# Side-chain requirements of a minibinder against a peroxiredoxin

The starting design was a 71-residue minibinder that laid its second and third helices across a loop-rich surface of its target, a thioredoxin-dependent peroxiredoxin from Chloroflexota. All structures and binding outcomes described here were computed, not measured.

Target sequence: MTCASLISTVEEAADLSVEVGKQAPDFTLRDENNEKITLSELKGEPVVLMFYPLDFSPLCTTEHCSMRDSAHEQFAAAGARVYGISRDSRWTHHAFKEKENLPYSLLADMSGDVARAYGTWSEEAGVAERLTVVIGPDGVVRHLQRTENRGQERDHSESVAALQSASR

Starting binder sequence: GDDDDADDDDDDEAYERAAREVSERFGDDGTREIFKYLRKDAKEMGMSKPEAVRYMLDYFRSYSMVDYFDQ

This is the structural model for those sequences.
């Protein structure tokens, strides 16, 4: 598209969002141990990004516990790394991960810029929405799982099935 | 020591007032724990006292909205 007015609209950051079949937007975030995680450096392995609103909130806790108890093992068996991503700081992530015995790292997107790049930031609420992104070893997005309604618990088996299909 | 604590007294008091107001309204153990760590965030990021209070209250607004929508 060559029209300047259309180009300026398309060039707003939120419209560069994630799409199946394209490279996942790159980022560098810190995990709960203050270690840098850069998505492009994880090529060679599948990656699962679980965007969520806030640590310690009831539904988010239920989703993380479901991931811990069942889906994470299946992702790991397929060779994938799993990361939760929310606006919470590394301090809050560390406390939440410890309290709920989560076996995967949580990434601090405190500015919300990564969630915006993935098209999953709610400006109204100031948090990420519920989006799971399955990324292949080549960095290409293979699946996007969104819930239809706010407050709907994410069924992680959908993304597990997508990863198992894509790993071939 | 005492000098470290004295440097933070006004900031600590503002944070504690905001944290108490929010915790009293919502009463969640997780909420209280989160606000403990928001103060560390503010110091680590070099926020002024007014910035830190806005940061904590903005986070609480987000928590309230998520708690409401998730019901």
């Amino acid at each position: 598209m060559t029209c300047a007015s259309l180009i300026s609209t398309v060039e707003e950051a939120a419209d560069l969002s994630v799409e199946v079949g394209k490279q996942a937007p790159d980022f560098t975030l810190r995990d709960e141990n203050n270690e840098k995680i850069t998505l492009s450096e994880l090529k060679g392995e599948p990656v699962v990004l679980m965007f969520y609103p806030l640590d310690f909130s009831p539904l988010c806790t239920t989703e993380h516990c479901s991931m811990r108890d069942s889906a994470h093992e299946q992702f790991a068996a397929a060779g994938a790394r799993v990361y939760g991503i929310s606006r919470d700081s590394r301090w809050t992530h560390h406390a939440f991960k410890e309290k709920e015995n989560l076996p995967y790292s949580l990434l601090a997107d405190m500015s919300g810029d990564v969630a915006r790049a993935y098209g999953t930031w709610s400006e109204e609420a100031g948090v990420a929405e519920r989006l799971t992104v399955v990324i292949g070893p080549d960095g290409v997005v293979r699946h996007l799982q969104r819930t239809e309604n706010r407050g709907q618990e994410r069924d992680h088996s959908e993304s597990v099935a997508a990863l198992q299909s894509a790993s071939r | 020591g005492d000098d470290d604590d004295a440097d933070d007294d006004d900031d600590d008091e503002a944070y504690e007032r905001a944290a108490r107001e929010v915790s009293e309204r919502f009463g969640d153990d997780g909420t209280r724990e989160i606000f403990k760590y928001l103060r560390k965030d503010a110091k680590e990021m070099g926020m002024s006292k007014p910035e830190a209070v806005r940061y904590m209250l903005d986070y609480f607004r987000s928590y309230s909205m998520v708690d409401y929508f998730d019901q």

On helix 2, binder residues I34, Y37 and K40 covered target F56, W91, T92 and A95, while binder E44 formed a salt bridge with target R90. On helix 3, binder Y59, Y63 and V66 surrounded target L54, flanked by salt bridges from binder D58 to target R87 and from binder D70 to target R130. Each variant introduced substitutions into the best binder so far, called the incumbent, and was compared with it.

## Helix 3 and the W91 patch

The first variant combined Y to L at position 37, Y to R at position 63 and D to E at position 70. Binder Y37 had rested on target W91 and A95, binder Y63 on target L54 and S57, and binder D70 had touched target L59 and R130. The result was a predicted gain, and all three substitutions were carried forward.

The leucine additionally reached target T92, and the arginine exchanged contact with target S57 for a hydrogen bond to the backbone of target D55. The glutamate kept the aspartate's contacts and added hydrogen bonds to target S57 and the target L59 backbone. Its extra methylene plausibly supplied the reach, although no substitution could be credited alone.

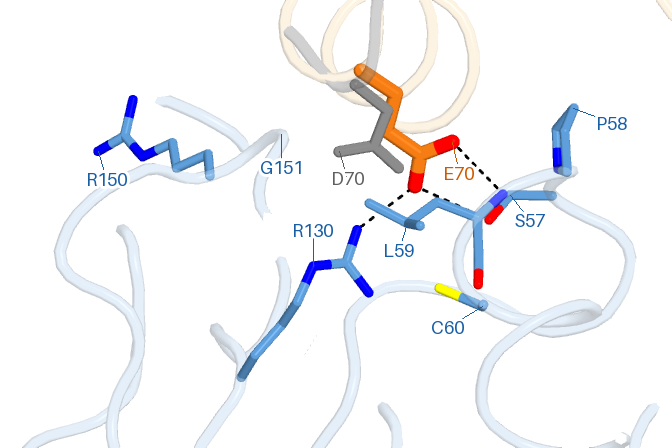
D to E at position 70, with the old side chain gray, the new one orange and target residues, including S57, L59 and R130, blue. Dashes in these pictures mark polar contacts in a single prediction; the discussion ignores those that don't recur across predictions.

Next came R to K at position 61, R to L at position 63 and F to Y at position 69. The arginines had bonded to the backbones of target E124 and D55, respectively, and the phenylalanine had lain against target R150. The modelled interaction became much weaker. Both backbone bonds disappeared, and a new hydrogen bond from the tyrosine to target E124 apparently did not compensate.

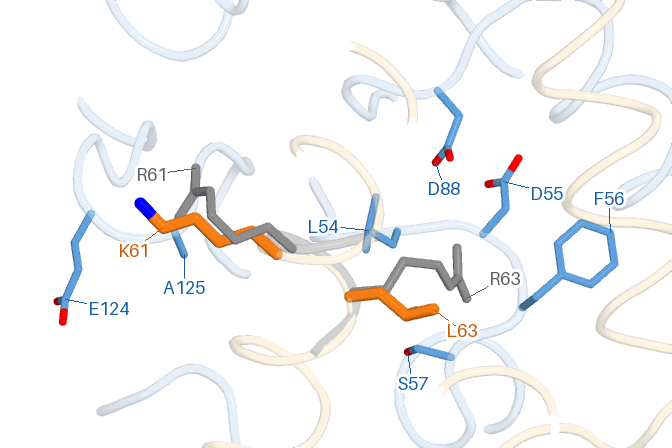
R to L at position 63 and R to K at position 61, near target L54, D55 and E124.

F to Y at position 69 recurred alongside F to Q at position 26 and K to P at position 40. Binder F69 had touched target R150, binder K40 had touched target W91, and binder F26 had no stable partner. This variant greatly underperformed in silico. The tyrosine again bonded to target E124, the proline still met target W91, and binder Y59 gained contact with target R87. These contacts did not explain the loss, but proline, lacking a backbone amide hydrogen, may have destabilized helix 2.

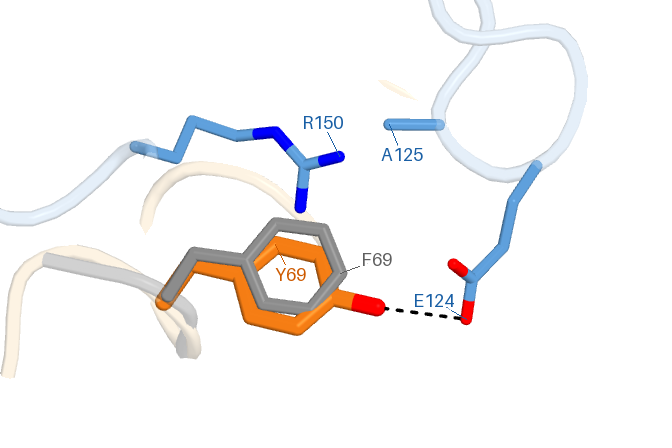
F to Y at position 69, beside target E124, A125 and R150.

## The F56 edge and the central loops

G to Y at position 30 placed a ring where helix 2 had made no lasting target contact. The variant was predicted to bind better and became the incumbent. The tyrosine only grazed target F56, and binder R63 lost its bond to target D55, so the contacts offered little explanation. Replacing a flexible glycine may have steadied the helix.

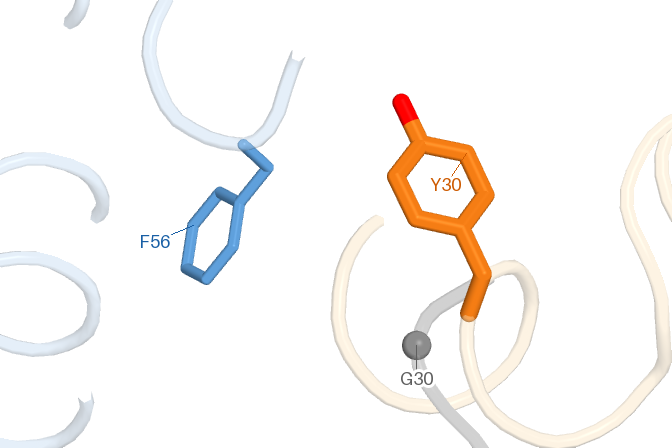
G to Y at position 30, next to target F56.

V to W at position 66 altered a residue nestled among target P53, L54 and V127. A large predicted loss followed. No reliable binding arrangement emerged, suggesting that the indole was too bulky for the space valine had filled.

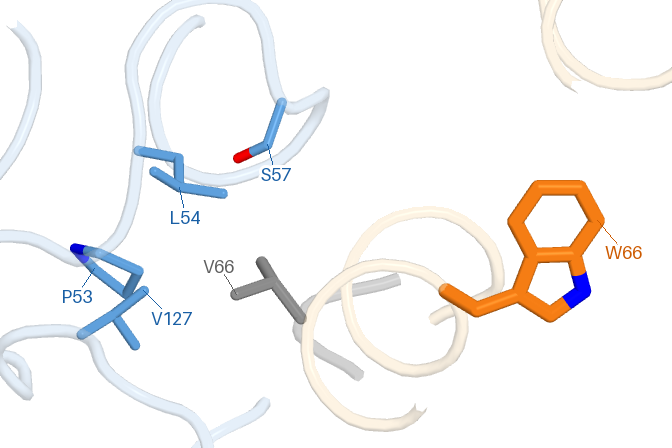
V to W at position 66, overlaid on the incumbent's pose near target P53, L54 and V127.

Another variant carried D to E at position 10, I to L at position 34 and S to I at position 62. The aspartate had no regular partner, the isoleucine had brushed target F56, and the serine had hydrogen-bonded to target R87 and the target A125 backbone. Predicted binding was far worse.

Binder I62 touched target R87 but had no hydroxyl to make either bond. The links from binder D58 to target R87 and from binder R61 to target E124 also vanished, while binder L34 lost touch with the target and binder F69 gained contact with target A125. Disruption of the polar network around the serine seemed the likeliest cause.

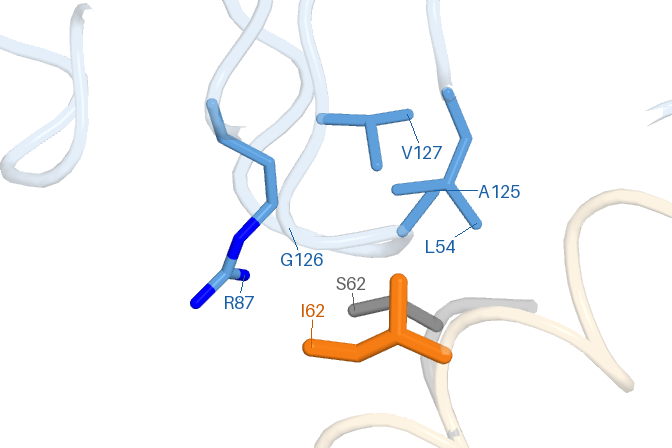
S to I at position 62, among target L54, R87 and A125.

L to F at position 37, R to W at position 61 and R to E at position 63 were then made together. The leucine had covered target W91, T92 and A95, while the arginines had met the target E124 backbone and target L54, respectively. The variant fell far below the incumbent in silico and could not be placed with confidence. Either the larger rings or the charge reversal could have been responsible.

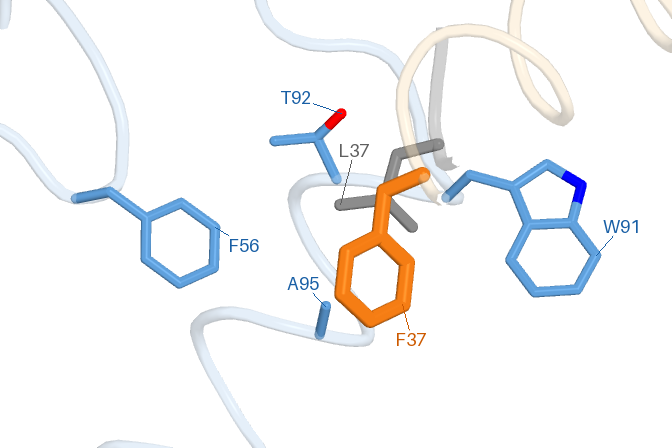
L to F at position 37, facing target F56, W91, T92 and A95.

## The amino terminus and the surface around L54

D to Y at position 3 changed a residue in the binder's acidic amino-terminal loop that had no persistent target contact. Predicted binding was essentially unchanged, and the incumbent was retained. The tyrosine likewise found no partner, consistent with a position outside the interface.

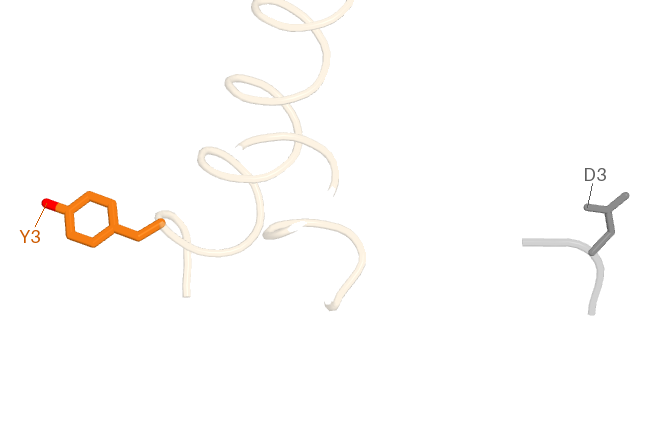
D to Y at position 3, with the old binder overlaid on the new pose and no target residue nearby.

Within helix 3, R to S at position 63 accompanied V to T at position 66 and F to Q at position 69. The arginine had touched target L54, the valine target P53, L54 and V127, and the phenylalanine target R150. The modelled interaction weakened sharply.

The serine scarcely reached target L54, the threonine traded target V127 for S57 and R130, and the glutamine moved to target N149. Binder D67 engaged target L59 and R130, while binder E70 lost its hold on target S57 and L59. Reducing bulk and hydrophobic surface here appeared to have reseated the end of the helix unfavorably.

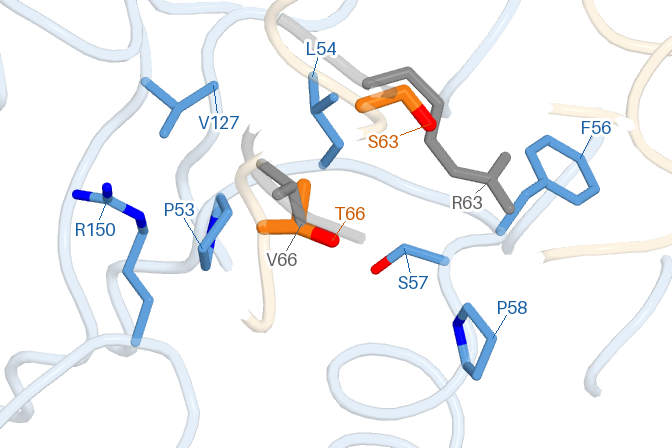
V to T at position 66 and R to S at position 63, near target P53, L54, S57 and V127.

R to Y at position 63 restored the starting residue where arginine had leaned on target L54. On its own, this produced a large predicted loss. The tyrosine touched both target L54 and S57, so lost contacts did not account for the preference. Arginine's charge or flexibility may have mattered.

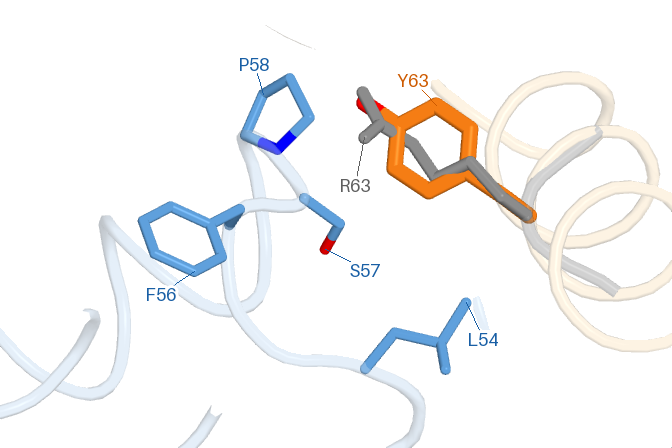
R to Y at position 63, beside target L54, F56 and S57.

## Helix 2, from target F56 to M110

The next variant brought together F to Y at position 26, E to L at position 33 and M to Q at position 45. Of the old residues, only the methionine had a consistent partner, target M110. The variant outperformed the incumbent in silico and replaced it.

Binder L33 and Y30 now both lay against target F56, and binder E44 settled against target W91. Binder Y26 remained uninvolved, the glutamine only skimmed target M110, and binder D41 lost its hydrogen bond to target S89. Covering the hydrophobic ring of target F56 was a plausible source of the gain, though it was not isolated.

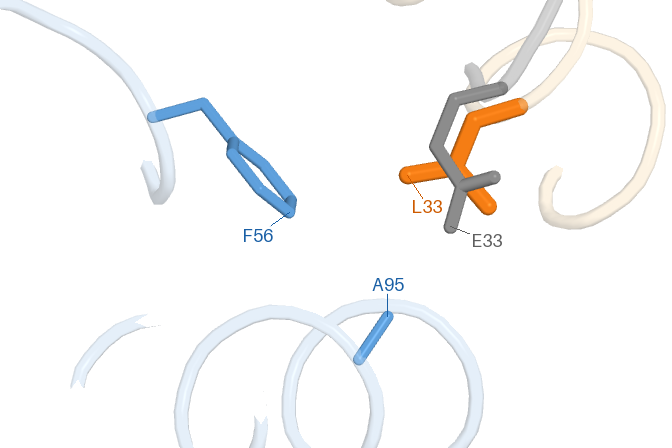
E to L at position 33, near target F56 and A95.

D to F at position 2 was combined with D to N at position 41 and F to E at position 69. Binder D2 had no fixed partner, binder D41 had abutted target S89, and binder F69 had covered target R150. This design was predicted to bind much worse. The binder shifted, leaving the asparagine in marginal contact with target W91 and the new glutamate disengaged. Binder V66 also left target L54, and binder E70 lost its bond to target S57. Either replaced interface residue may have helped hold the binder in register.

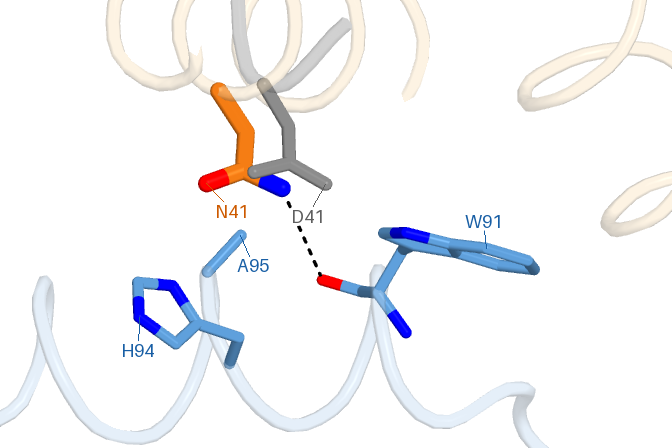
D to N at position 41, near target W91, H94 and A95, with the old binder overlaid on the new pose.

A related variant comprised D to N at position 2, D to S at position 41 and E to Q at position 44. Binder D2 had been unengaged and binder D41 had met target S89, while binder E44 had paired with target R90 and hydrogen-bonded to target W91. The predicted loss was large, and no dependable pose was obtained. Neutralizing the acidic partner of target R90 was one possible cause.

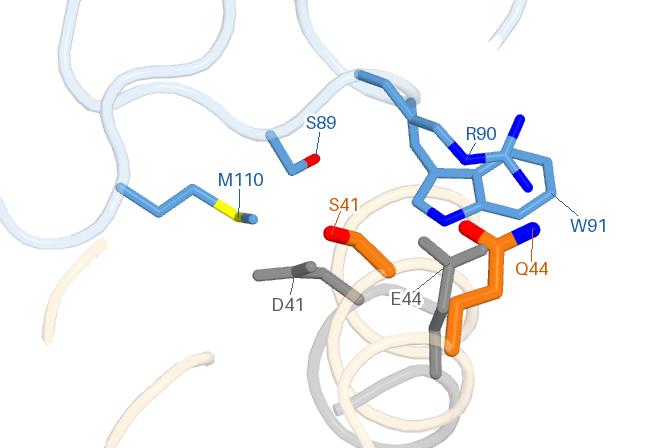
E to Q at position 44 and D to S at position 41, overlaid on the incumbent's pose near target S89, R90 and W91.

## Contacts around target R130, R87 and V127

E to D at position 44, M to Y at position 65 and E to I at position 70 followed. Binder E44 had engaged target R90 and W91, binder M65 target E124 and A125, and binder E70 target S57, L59 and R130. The modelled interaction was far weaker. The aspartate and tyrosine preserved their predecessors' contacts, and binder R63 exchanged target S57 for the target D55 backbone. The isoleucine kept only nonpolar contact with target L59, pointing to the lost salt bridge and hydrogen bonds as the probable cost.

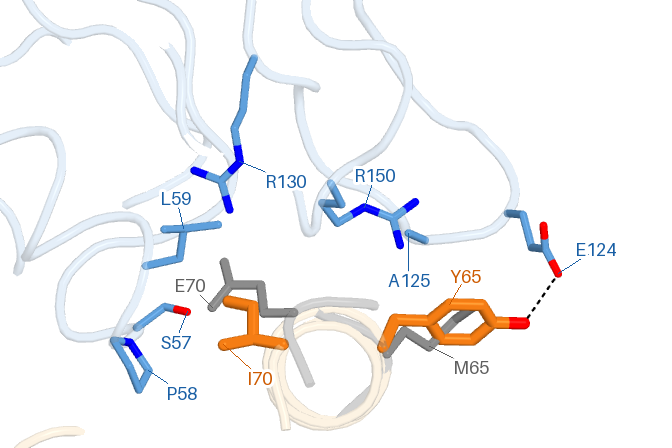
E to I at position 70 and M to Y at position 65, near target S57, L59, E124 and R130.

Y to E at position 55 was joined by D to Q at position 58 and R to K at position 63. The tyrosine had lightly touched target R87, the aspartate had formed a salt bridge with it, and the arginine had lain along target L54 and S57. The variant underperformed severely in silico, and its placement was uncertain. An acid at position 55 may have been unable to replace the one at 58, although the lysine could also have contributed.

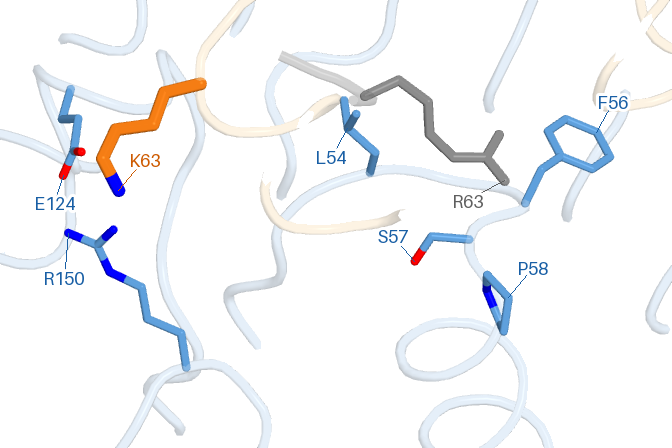
R to K at position 63, overlaid on the incumbent's pose near target L54, F56 and S57.

Y to M at position 55 changed only the residue at the fringe of target R87. The computed outcome was about level, and the substitution was not kept. The methionine made no sustained contact, implying that the tyrosine's glancing one contributed little.

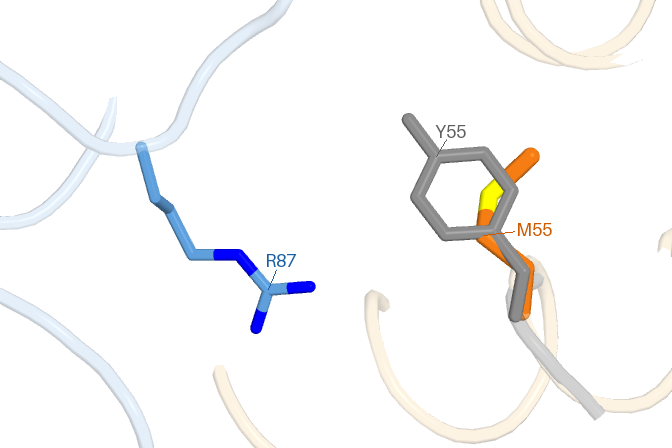
Y to M at position 55, near target R87.

A further variant contained K to P at position 40, Q to M at position 45 and V to A at position 66. The lysine had rested on target W91, the glutamine had grazed target M110, and the valine had sat among target P53, L54 and V127. Predicted binding dropped steeply, with no trustworthy pose. Proline may have distorted helix 2, or alanine may have underfilled the valine's site.

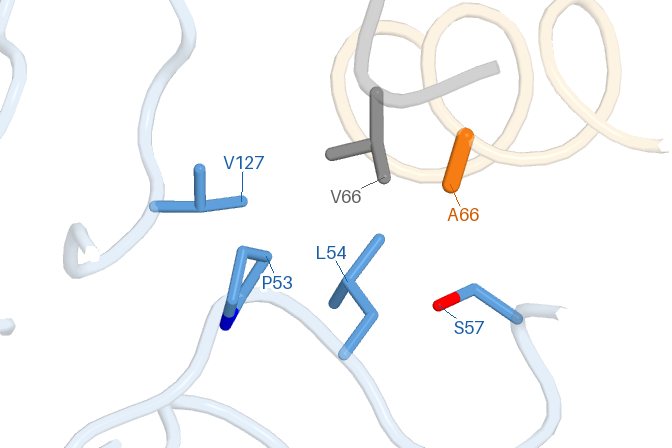
V to A at position 66, among target P53, L54, S57 and V127.

Y to R at position 30 was tested with S to N at position 62 and R to H at position 63. The tyrosine had covered target F56, the serine had bonded to target R87 and A125, and the arginine had touched target L54 and S57. The outcome was a large predicted loss. The complex was too uncertain to assign contacts, and any of the substitutions could have been responsible.

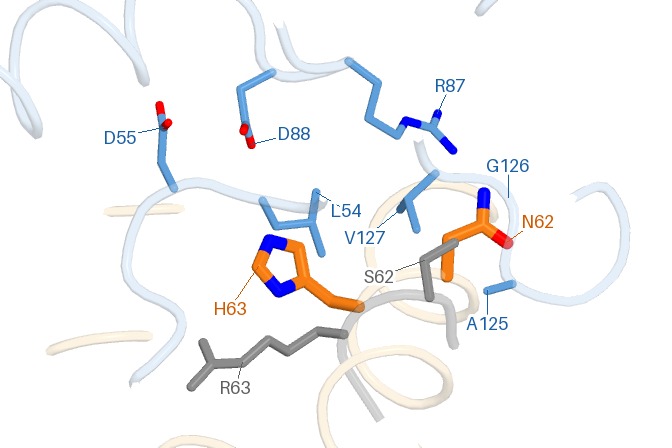
R to H at position 63 and S to N at position 62, near target L54, D55, R87 and A125.

## The interface as a whole

The best design was predicted to bind far better than the start. It carried F to Y at position 26, G to Y at 30, E to L at 33, Y to L at 37, M to Q at 45, Y to R at 63 and D to E at 70.

Final binder sequence: GDDDDADDDDDDEAYERAAREVSERYGDDYTRLIFKLLRKDAKEQGMSKPEAVRYMLDYFRSRSMVDYFEQ

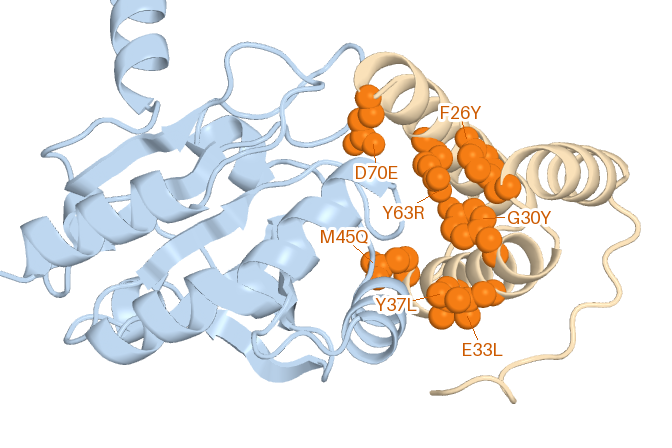
The final complex, with the target pale blue, the binder pale orange and side chains differing from the start as orange spheres.

On helix 2, the predictions favored hydrophobic cover for target F56 from binder Y30 and L33, leucine at position 37 against target W91, T92 and A95, and retained acids at positions 41 and 44 beside target S89 and R90. On helix 3, they favored a compact hydrophobic valine at position 66 and arginine at 63, both against target L54. Around these, the preferred designs kept binder D58 and the small hydroxyl of binder S62 for target R87, binder R61 for the target E124 backbone, binder F69 against target R150, and the long acidic side chain of binder E70 for target S57, L59 and R130.

Single substitutions supported tyrosine over glycine at position 30, arginine over tyrosine at 63 and valine over tryptophan at 66, while positions 3 and 55 tolerated the changes made there alone. The remaining preferences were inferred from combined substitutions. With that caveat, the predictions argued against proline within helix 2, against removing the acids paired with target arginines, and against larger side chains at position 62.